# Swaps in an antibody Fv against a rosid phosphatase-domain protein

The target is a tyrosine specific protein phosphatases domain-containing protein from rosids.

Target sequence: MSCFSGMNYTLITDNLIVGSQPQKPEDIDHLKQEEKVAYILNLQQDNDIEYWGIDLQPIIKRCRQLGIHHMRTPARDFDPDSLRNILPKAVSSLEWAIAEGKGRVYVHCTAGLGRAPAVAIAYMFWFCGMNVSILHCIIHFL

Starting Fv, with heavy (HC) and light (LC) chains each numbered sequentially: VH: QVQLQESGPGLVAPSQSLSITCTVSGFSLTSNSLNWVRQPPGKGLEWLGMITKKGSTYYNSALKSRLSISKDNSKSQVFLKMNSLHTDDTARYYCARITNPRWAYWGQGTTLTVSS VL: DIVLTQSPASLSASVGETVTITCRASGNINGIVAWYQQKQGKSPQLLVYYYSNLADGVPSRFSGSGSGTQYSLKINSLQPDDFGSYYCQHMSPEADTFGGGTKLEIK

Predicted complex (target, then binder):
């Protein structure tokens, strides 16, 4: 697990990072420079972003400046049905980004301990052929 | 230097209204949310509500009908208003900037006594 | 609504002992838990955020752990300065709430 300025994250595979929310444009600089991130998949809804006081537009602008593709597949936190509904789009977006291969994908929610690990587990199960029990064990140690 | 300072009336009669002001310095209310928390004497902490940087409000559901939070960004002030006071509302009232990653800043609190 | 139940409500321990304080949530809170220490007559101070990360300046003898609905704060090798009250907090748009608190008394 790595930590930078209140942002916690873990490298899950060579190309996939699961983590907490970026809060400011400088966090995007860090992800690009130190972790070689080229894609961000944001699972937060607008009310998450508002509640935590995040200015999303400066973050998106910085992503654009650094050539990072910022994608959103919002899911309601603590709601398995909401997550299930977006899961095909989220996993497909993740597979597309990894297959494009311009850098790592940073998948995040608020704390990086709910929605984002679930998307990562689903991706690895569907596209990497990993056993669900092993994947759950790996994510648990986040 | 981040500072939060609560000021309020100290003593209020039952059925009246409370207004407490939190004055902040060292950060901007246009970039940060602010929370209100109270603590009755000898008891635990109770979250009351918050106002986001954009002005959205969230309230403790048990108290929502009696609470109002507002702010004045230009004065660096956040206001807590509570109606229909009971003696059970006697507590120390804190404002707090709770930043989730690493930093929490609390005022020293102001005591409200609700008594005849 | 999320309810946080802390246990024990109070405990006494000697300097040098290890204690564990538990916070149980009525629903899944996905590790969004903060722990605070409050000394008598003072404002709360952040110890742990996101259930396991120590706030700056907090001694490493404090640690947080947990998953799902159950979270713990562990204090190794208790010091005289550790007495006071401890609170867990969950924060989300749907719920923001504190646990009932745990009073730690040093023998």
């Amino acid at each position: 697990m790595s930590c930078f300025s209140g942002m916690n994250y873990t490298l899950i595979t060579d190309n996939l990072i699961v983590g907490s929310q970026p809060q400011k444009p400088e966090d995007i600089d860090h992800l690009k420079q130190e972790e070689k991130v080229a894609y961000i998949l944001n699972l937060q809804q607008d009310n998450d972003i508002e509640y935590w006081g995040i200015d999303l537009q400066p973050i998106i602008k910085r992503c654009r400046q650094l050539g990072i593709h910022h994608m959103r597949t919002p899911a309601r936190d603590f709601d398995p049905d909401s997550l299930r509904n977006i899961l095909p789009k989220a996993v497909s977006s993740l597979e597309w980004a990894i297959a494009e291969g311009k850098g790592r994908v940073y998948v995040h929610c608020t704390a990086g301990l709910g929605r984002a690990p679930a998307v990562a587990i689903a991706y690895m199960f569907w596209f990497c052929g990993m056993n669900v029990s092993i994947l759950h064990c790996i994510i648990h140690f986040l | 230097q981040v500072q939060l300072q609560e000021s309020g009336p100290g003593l209020v009669a039952p059925s009246q209204s409370l207004s407490i002001t939190c004055t902040v310095s060292g950060f901007s209310l246009t970039s940060n949310s602010l929370n209100w928390v109270r603590q009755p004497p000898g008891k635990g902490l109770e979250w009351l509500g918050m106002i986001t940087k954009k002005g959205s409000t969230y309230y403790n559901s048990a108290l929502k009908s009696r609470l109002s939070i507002s702010k004045d960004n230009s004065k660096s002030q956040v206001f807590l208003k509570m109606n229909s006071l009971h003696t059970d509302d006697t507590a120390r009232y804190y404002c707090a900037r709770i930043t989730n990653p690493r930093w929490a800043y609390w005022g020293q609190g102001t005591t409200l006594t609700v008594s005849s | 609504d999320i309810v946080l139940t802390q246990s024990p409500a109070s405990l006494s321990a000697s300097v040098g002992e290890t204690v564990t304080i538990t916070c149980r949530a009525s629903g899944n809170i996905n590790g969004i838990v903060a722990w605070y220490q409050q000394k008598q007559g003072k404002s709360p101070q952040l110890l742990v955020y996101y259930y396991s990360n120590l706030a700056d300046g907090v001694p490493s003898r404090f640690s947080g752990s947990g998953s799902g609905t159950q979270y713990s704060l562990k204090i190794n090798s208790l010091q005289p300065d550790d007495f006071g009250s401890y609170y867990c907090q969950h924060m989300s748009p749907e719920a923001d709430t504190f646990g009932g608190g745990t009073k730690l008394e040093i023998k």

All structures and binding outcomes here are computed predictions, not measurements.

## Mutant 1

HC Thr52 in CDR-H2 hydrogen-bonds to target Glu50, and LC Asp96 in CDR-L3 to target Tyr51. What do HC p.Thr52Glu and LC p.Asp96Asn do?

Result: The mutant is predicted to bind more weakly, so the starting design remains the parent sequence. No reliable pose emerges, though a carboxylate beside target Glu50 could be repelled.

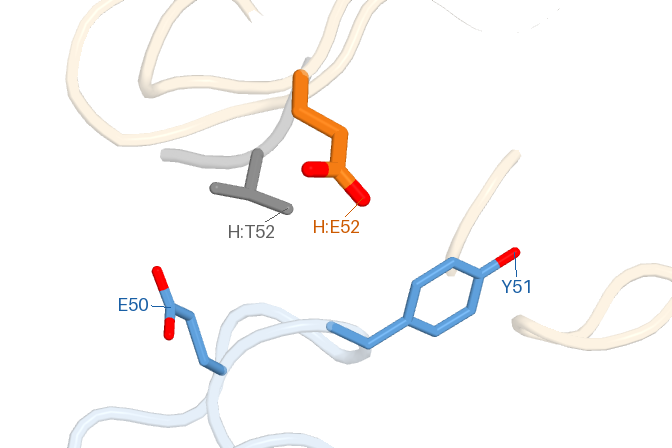
HC p.Thr52Glu near target Glu50 and Tyr51, with the old side chain gray, the new one orange and target residues blue. Throughout, dashed lines are the polar contacts of just the one model drawn; the description keeps to bonds found in a majority of the models.

## Mutant 2

In CDR-H3, HC Ile98 has no stable contact, while HC Pro101 rests against target Gln23. How do HC p.Ile98Val and HC p.Pro101Ser fare?

Result: Tighter binding is predicted, and both swaps are kept. HC Ser101 hydrogen-bonds to target Gln21 and Gln23 and touches Trp52, while HC Val98 makes no lasting contact. Serine offers a hydroxyl and a backbone NH that proline lacks, which may suit these glutamines.

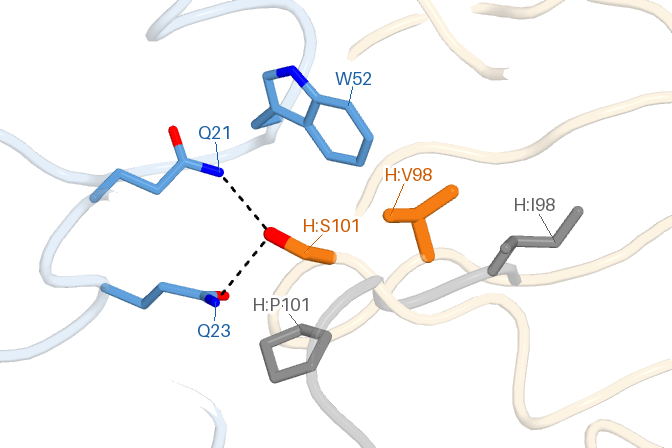
HC p.Pro101Ser and p.Ile98Val near target Gln21, Gln23 and Trp52, with the old binder overlaid on the new pose.

## Mutant 3

HC Ser101 now bonds to those glutamines, and LC Asn30 in CDR-L1 lies against target Phe78, Leu113 and Gly114. What follows from HC p.Ser101Arg and LC p.Asn30Thr?

Result: This mutant is predicted to bind much more weakly and is dropped. Its placement is uncertain; arginine may be too bulky, or branched threonine may fit poorly.

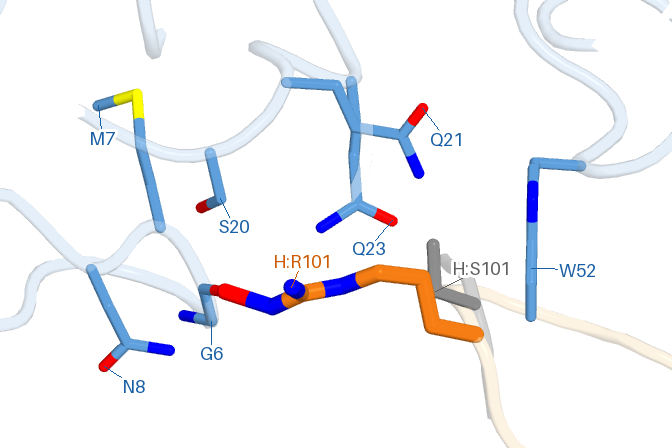
HC p.Ser101Arg among target residues including Gln21, Gln23 and Trp52.

## Mutant 4

HC Thr52 and HC Lys54 both touch target Glu50, the threonine with a hydrogen bond. What about HC p.Thr52Val with HC p.Lys54Asp?

Result: Predicted binding is much weaker, and the parent sequence stays. There is no dependable pose, but losing a hydroxyl and adding negative charge could each be unfavorable beside a glutamate.

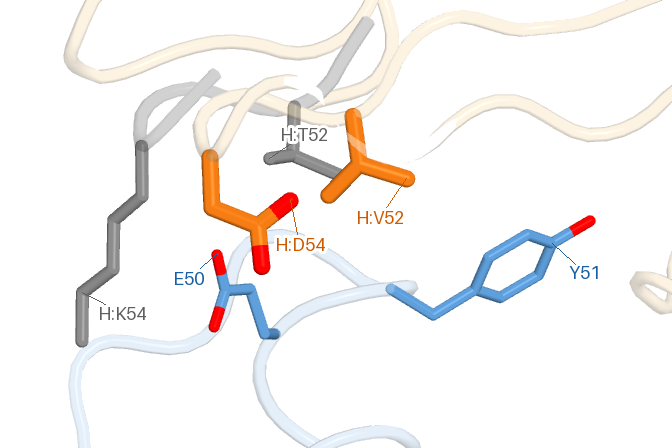
HC p.Thr52Val and p.Lys54Asp beside target Glu50 and Tyr51.

## Mutant 5

In CDR-L1, LC Asn28 grazes target Phe78, and LC Ile32 nestles against target Trp52, Thr110 and Ala111. What happens with LC p.Asn28Asp and LC p.Ile32Met?

Result: The design is predicted to bind more weakly, so neither swap is kept. Both positions retain their partners, but hydrogen bonds from HC Ser56 to target Glu50 and HC Ser101 to target Gln23 disappear. New CDR-H3 contacts with target Trp52 apparently do not compensate.

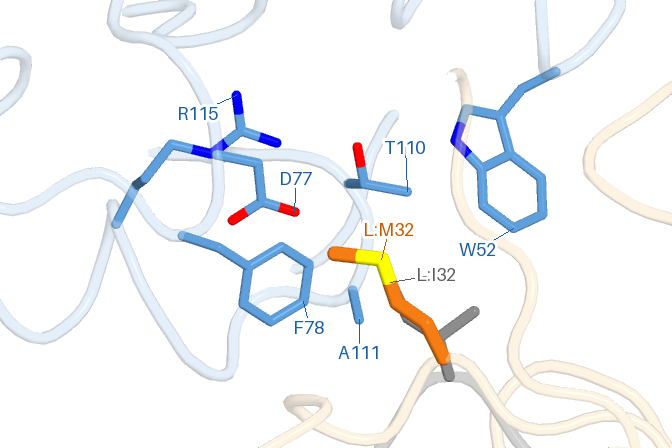
LC p.Ile32Met with nearby target residues including Trp52, Thr110 and Ala111.

## Mutant 6

HC Tyr58 in CDR-H2 leans on target Tyr51, while HC Asn100 in CDR-H3 only brushes target Gln23 and Lys24. How do HC p.Tyr58Glu and HC p.Asn100Tyr compare?

Result: Predicted to bind more tightly, this mutant becomes the parent sequence. HC Tyr100 lies against target Gln23 and bonds through its backbone to target Gln21 and Trp52. HC Ser33 gains bonds to the target backbone at Glu50 and Tyr51. These gains seem to outweigh the contact lost at HC position 58 and some bonds lost by HC Ser56 and Ser101.

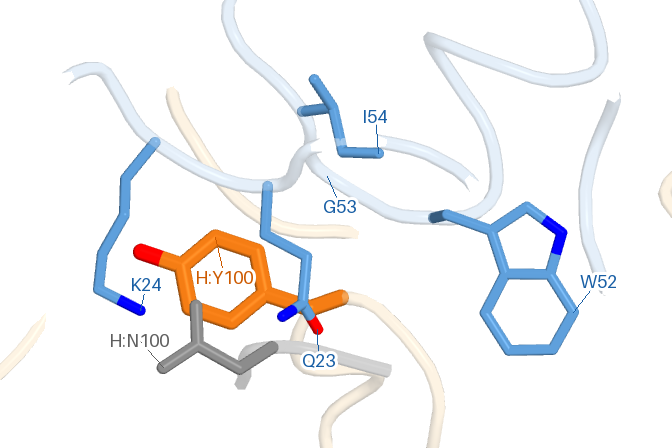
HC p.Asn100Tyr beside target Gln23, Lys24, Trp52, Gly53 and Ile54.

## Mutant 7

HC Thr52 still hydrogen-bonds to target Glu50, and LC Gly31 in CDR-L1 just reaches target Leu113. What comes of HC p.Thr52Ile and LC p.Gly31Pro?

Result: Much weaker binding is predicted, and the pair is discarded. As with the earlier HC Thr52 replacements, no trustworthy pose appears. This suggests the hydroxyl matters, although each came with a second swap, and proline could distort CDR-L1.

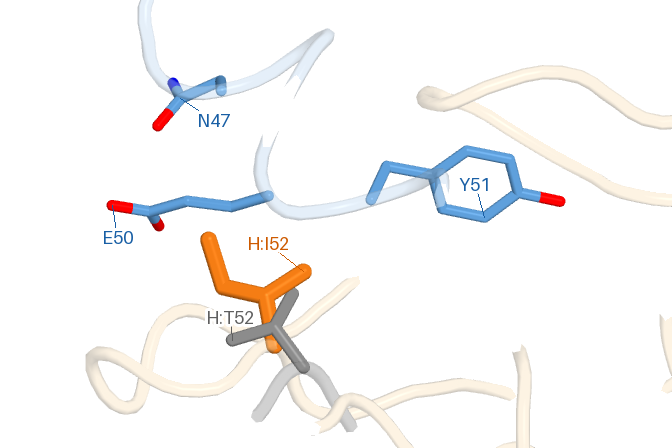
HC p.Thr52Ile near target Asn47, Glu50 and Tyr51.

## Mutant 8

HC Lys53 in CDR-H2 touches target Glu50 and bonds to the backbone of target Ile54; LC Ile32 contacts target Trp52, Thr110 and Ala111. What do HC p.Lys53Tyr and LC p.Ile32Met do together?

Result: The mutant is predicted to bind much more weakly and is set aside. Both positions keep their partners, but HC Ser33 and Val98 lose contact with target Tyr51. Other contacts form, so the size of the drop is not well explained.

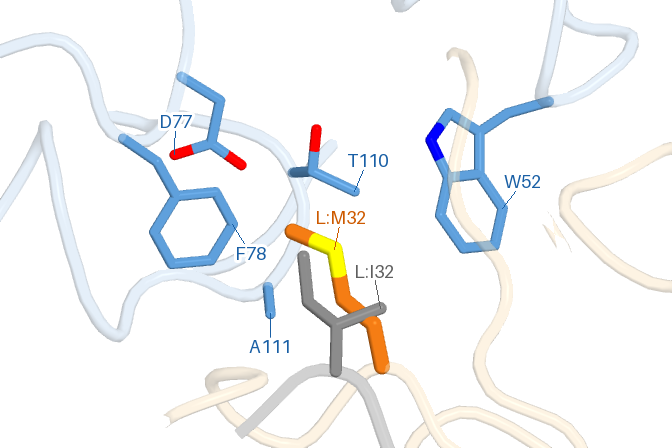
LC p.Ile32Met amid target Trp52, Asp77, Phe78, Thr110 and Ala111.

## Mutant 9

HC Ser56 in CDR-H2 now only skims target Glu50, while LC Met91 in CDR-L3 presses against target Tyr51 and Trp52. How do HC p.Ser56Arg and LC p.Met91Ser fare?

Result: This design is predicted to bind much more tightly, and both swaps carry forward. LC Ser91 hydrogen-bonds to target Tyr51, while LC Asp96 stops doing so. HC Arg56 sits loosely by target Asn47 and Glu50. A small polar partner may seat the tyrosine better, and arginine may complement the acidic loop, but their contributions cannot be separated.

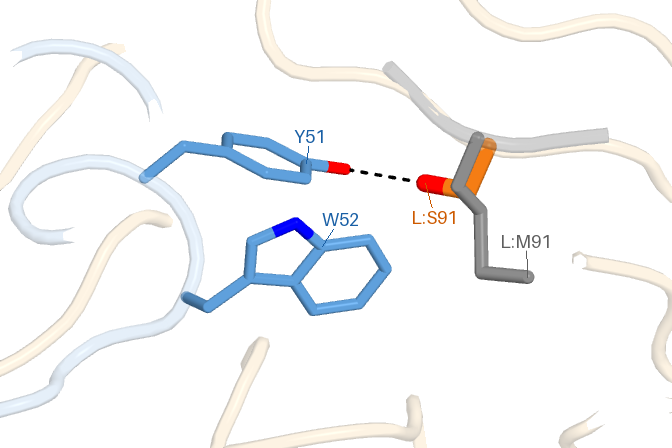
LC p.Met91Ser beside target Tyr51 and Trp52.

## Mutant 10

HC Trp103 in CDR-H3 hydrogen-bonds to target Tyr51. LC Tyr50 in CDR-L2 touches target Ser20 and Ala111 and bonds to the backbone of target Thr110. What follows from HC p.Trp103Ile and LC p.Tyr50Asn?

Result: Binding is predicted to weaken sharply, so the parent sequence stands. HC Ile103 has no stable contact, and LC Asn50 only grazes target Asn8 and Ala111. Isoleucine lacks a side-chain donor, and asparagine probably lacks tyrosine's reach.

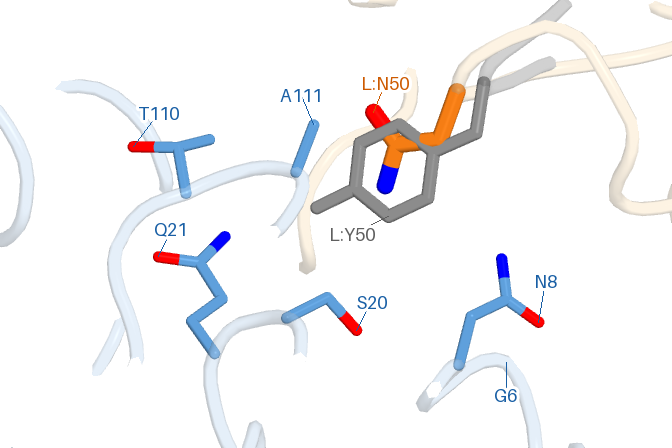
LC p.Tyr50Asn among target residues including Asn8, Ser20, Thr110 and Ala111.

## Mutant 11

LC Ile29 in CDR-L1 lightly touches target Phe78, and LC Ala95 in CDR-L3 has no consistent target partner. What about LC p.Ile29Val with LC p.Ala95Tyr?

Result: The mutant is predicted to bind more tightly and becomes the parent sequence. The contacts are unchanged and do not explain the gain.

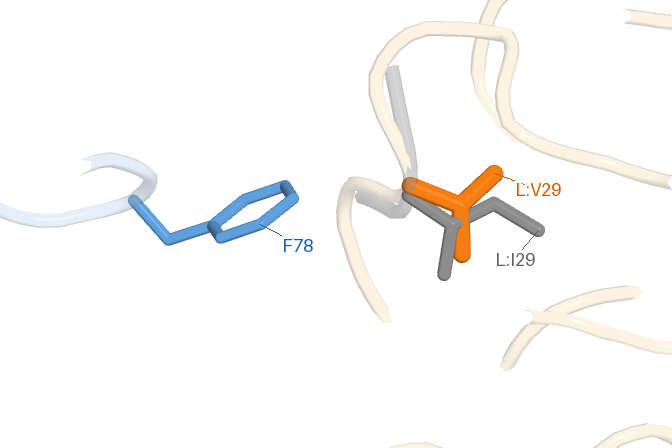
LC p.Ile29Val next to target Phe78.

## Mutant 12

HC Thr99 in CDR-H3 brushes target Trp52, and LC Ser92 in CDR-L3 brushes target Tyr51. What happens with HC p.Thr99His and LC p.Ser92Thr?

Result: Predicted binding is about the same, and neither swap is adopted. LC His90 gains contact with target Phe78, but both swapped residues remain marginal, which may explain their tolerance.

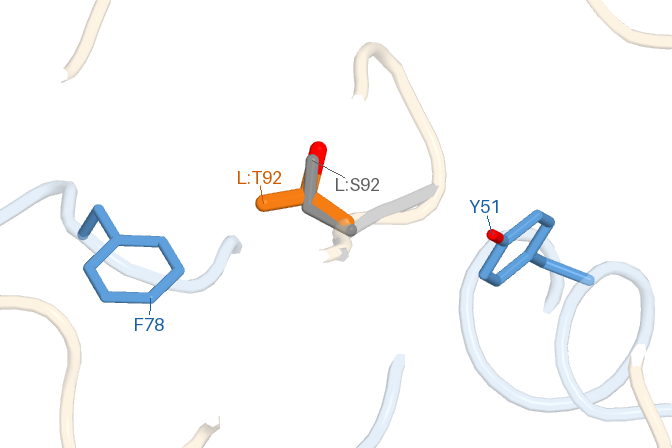
LC p.Ser92Thr near target Tyr51 and Phe78.

## Mutant 13

HC Asn32 in CDR-H1 makes slight contact with target Gly53, as HC Thr99 does with target Trp52. What do HC p.Asn32Ser and HC p.Thr99His do?

Result: The mutant is predicted to bind about as tightly as the parent sequence, which stays. HC Ser32 has no lasting contact, and HC His99 still skims target Trp52. Contacts from HC Asn35 to target Tyr51 and LC Tyr49 to target Gly6 vanish, apparently at little cost.

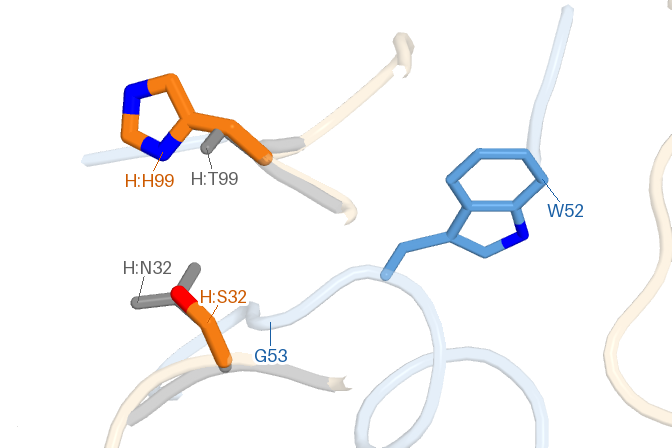
HC p.Thr99His and p.Asn32Ser near target Trp52 and Gly53.

## Mutant 14

Besides its backbone bonds, HC Tyr100 now spans target Gln23, Lys24, Gly53 and Ile54. LC Asn53 in CDR-L2 hydrogen-bonds to target Asn8. How do HC p.Tyr100Ile and LC p.Asn53Ser fare?

Result: Much weaker binding is predicted, and both swaps are dropped. HC Ile100 retains only its packing against target Gln23, and LC Ser53 scarcely reaches target Asn8. The smaller side chains probably cannot bridge the same gaps.

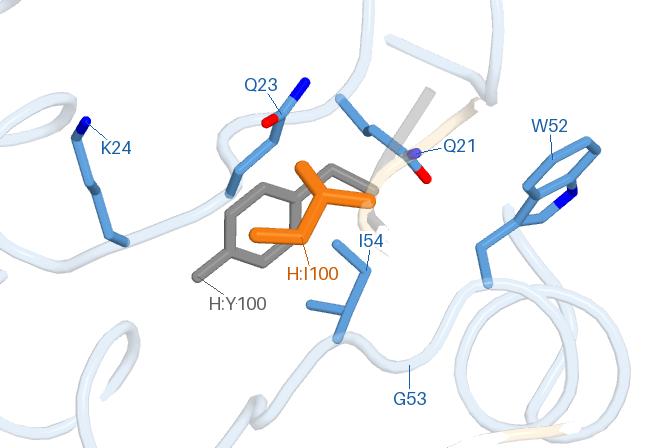
HC p.Tyr100Ile among target Gln21, Gln23, Lys24, Trp52, Gly53 and Ile54.

## Which design comes out best?

Mutant 11, which also carries the swaps from mutants 2, 6 and 9, is the best and is predicted to bind much more tightly than the start, with a confidently modelled interface.

Final sequence: VH: QVQLQESGPGLVAPSQSLSITCTVSGFSLTSNSLNWVRQPPGKGLEWLGMITKKGRTEYNSALKSRLSISKDNSKSQVFLKMNSLHTDDTARYYCARVTYSRWAYWGQGTTLTVSS VL: DIVLTQSPASLSASVGETVTITCRASGNVNGIVAWYQQKQGKSPQLLVYYYSNLADGVPSRFSGSGSGTQYSLKINSLQPDDFGSYYCQHSSPEYDTFGGGTKLEIK

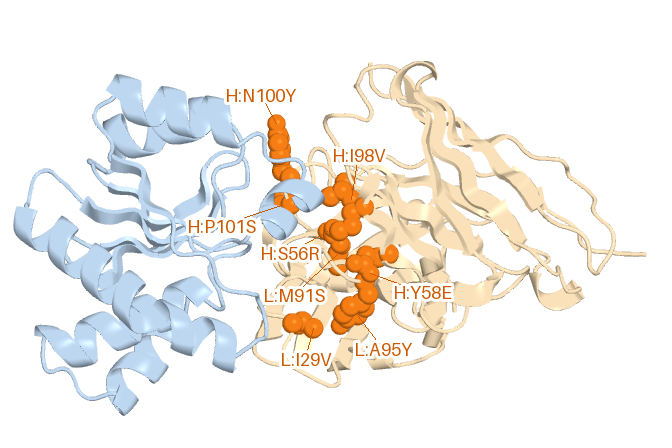
The final complex, with the target pale blue, the binder pale orange and side chains that differ from the start as orange spheres.

## What does this target want from a binder?

The predictions favor a binder that surrounds target Glu50, Tyr51 and Trp52, though paired swaps make individual preferences inferences. Glu50 appears to suit the hydroxyl of HC Thr52, with basic residues at HC positions 53, 54 and 56. Tyr51 takes hydrogen bonds from small LC Ser91 and aromatic HC Trp103, while Trp52 meets aliphatic HC Val98 and LC Ile32.

Around this core, the predictions favor broad tyrosine rings at HC position 100 and LC position 50, a small serine at HC position 101, and asparagines at LC positions 30 and 53 for target Asp77 and Asn8. The pair LC Val29 and Tyr95 is favored for unclear reasons.

They argue against replacing HC Thr52, placing acids at HC position 52 or 54, or shrinking HC Tyr100, HC Trp103 or LC Tyr50. HC Arg101, HC Tyr53, LC Pro31 and LC Met32 appear only in mutants predicted to bind more weakly.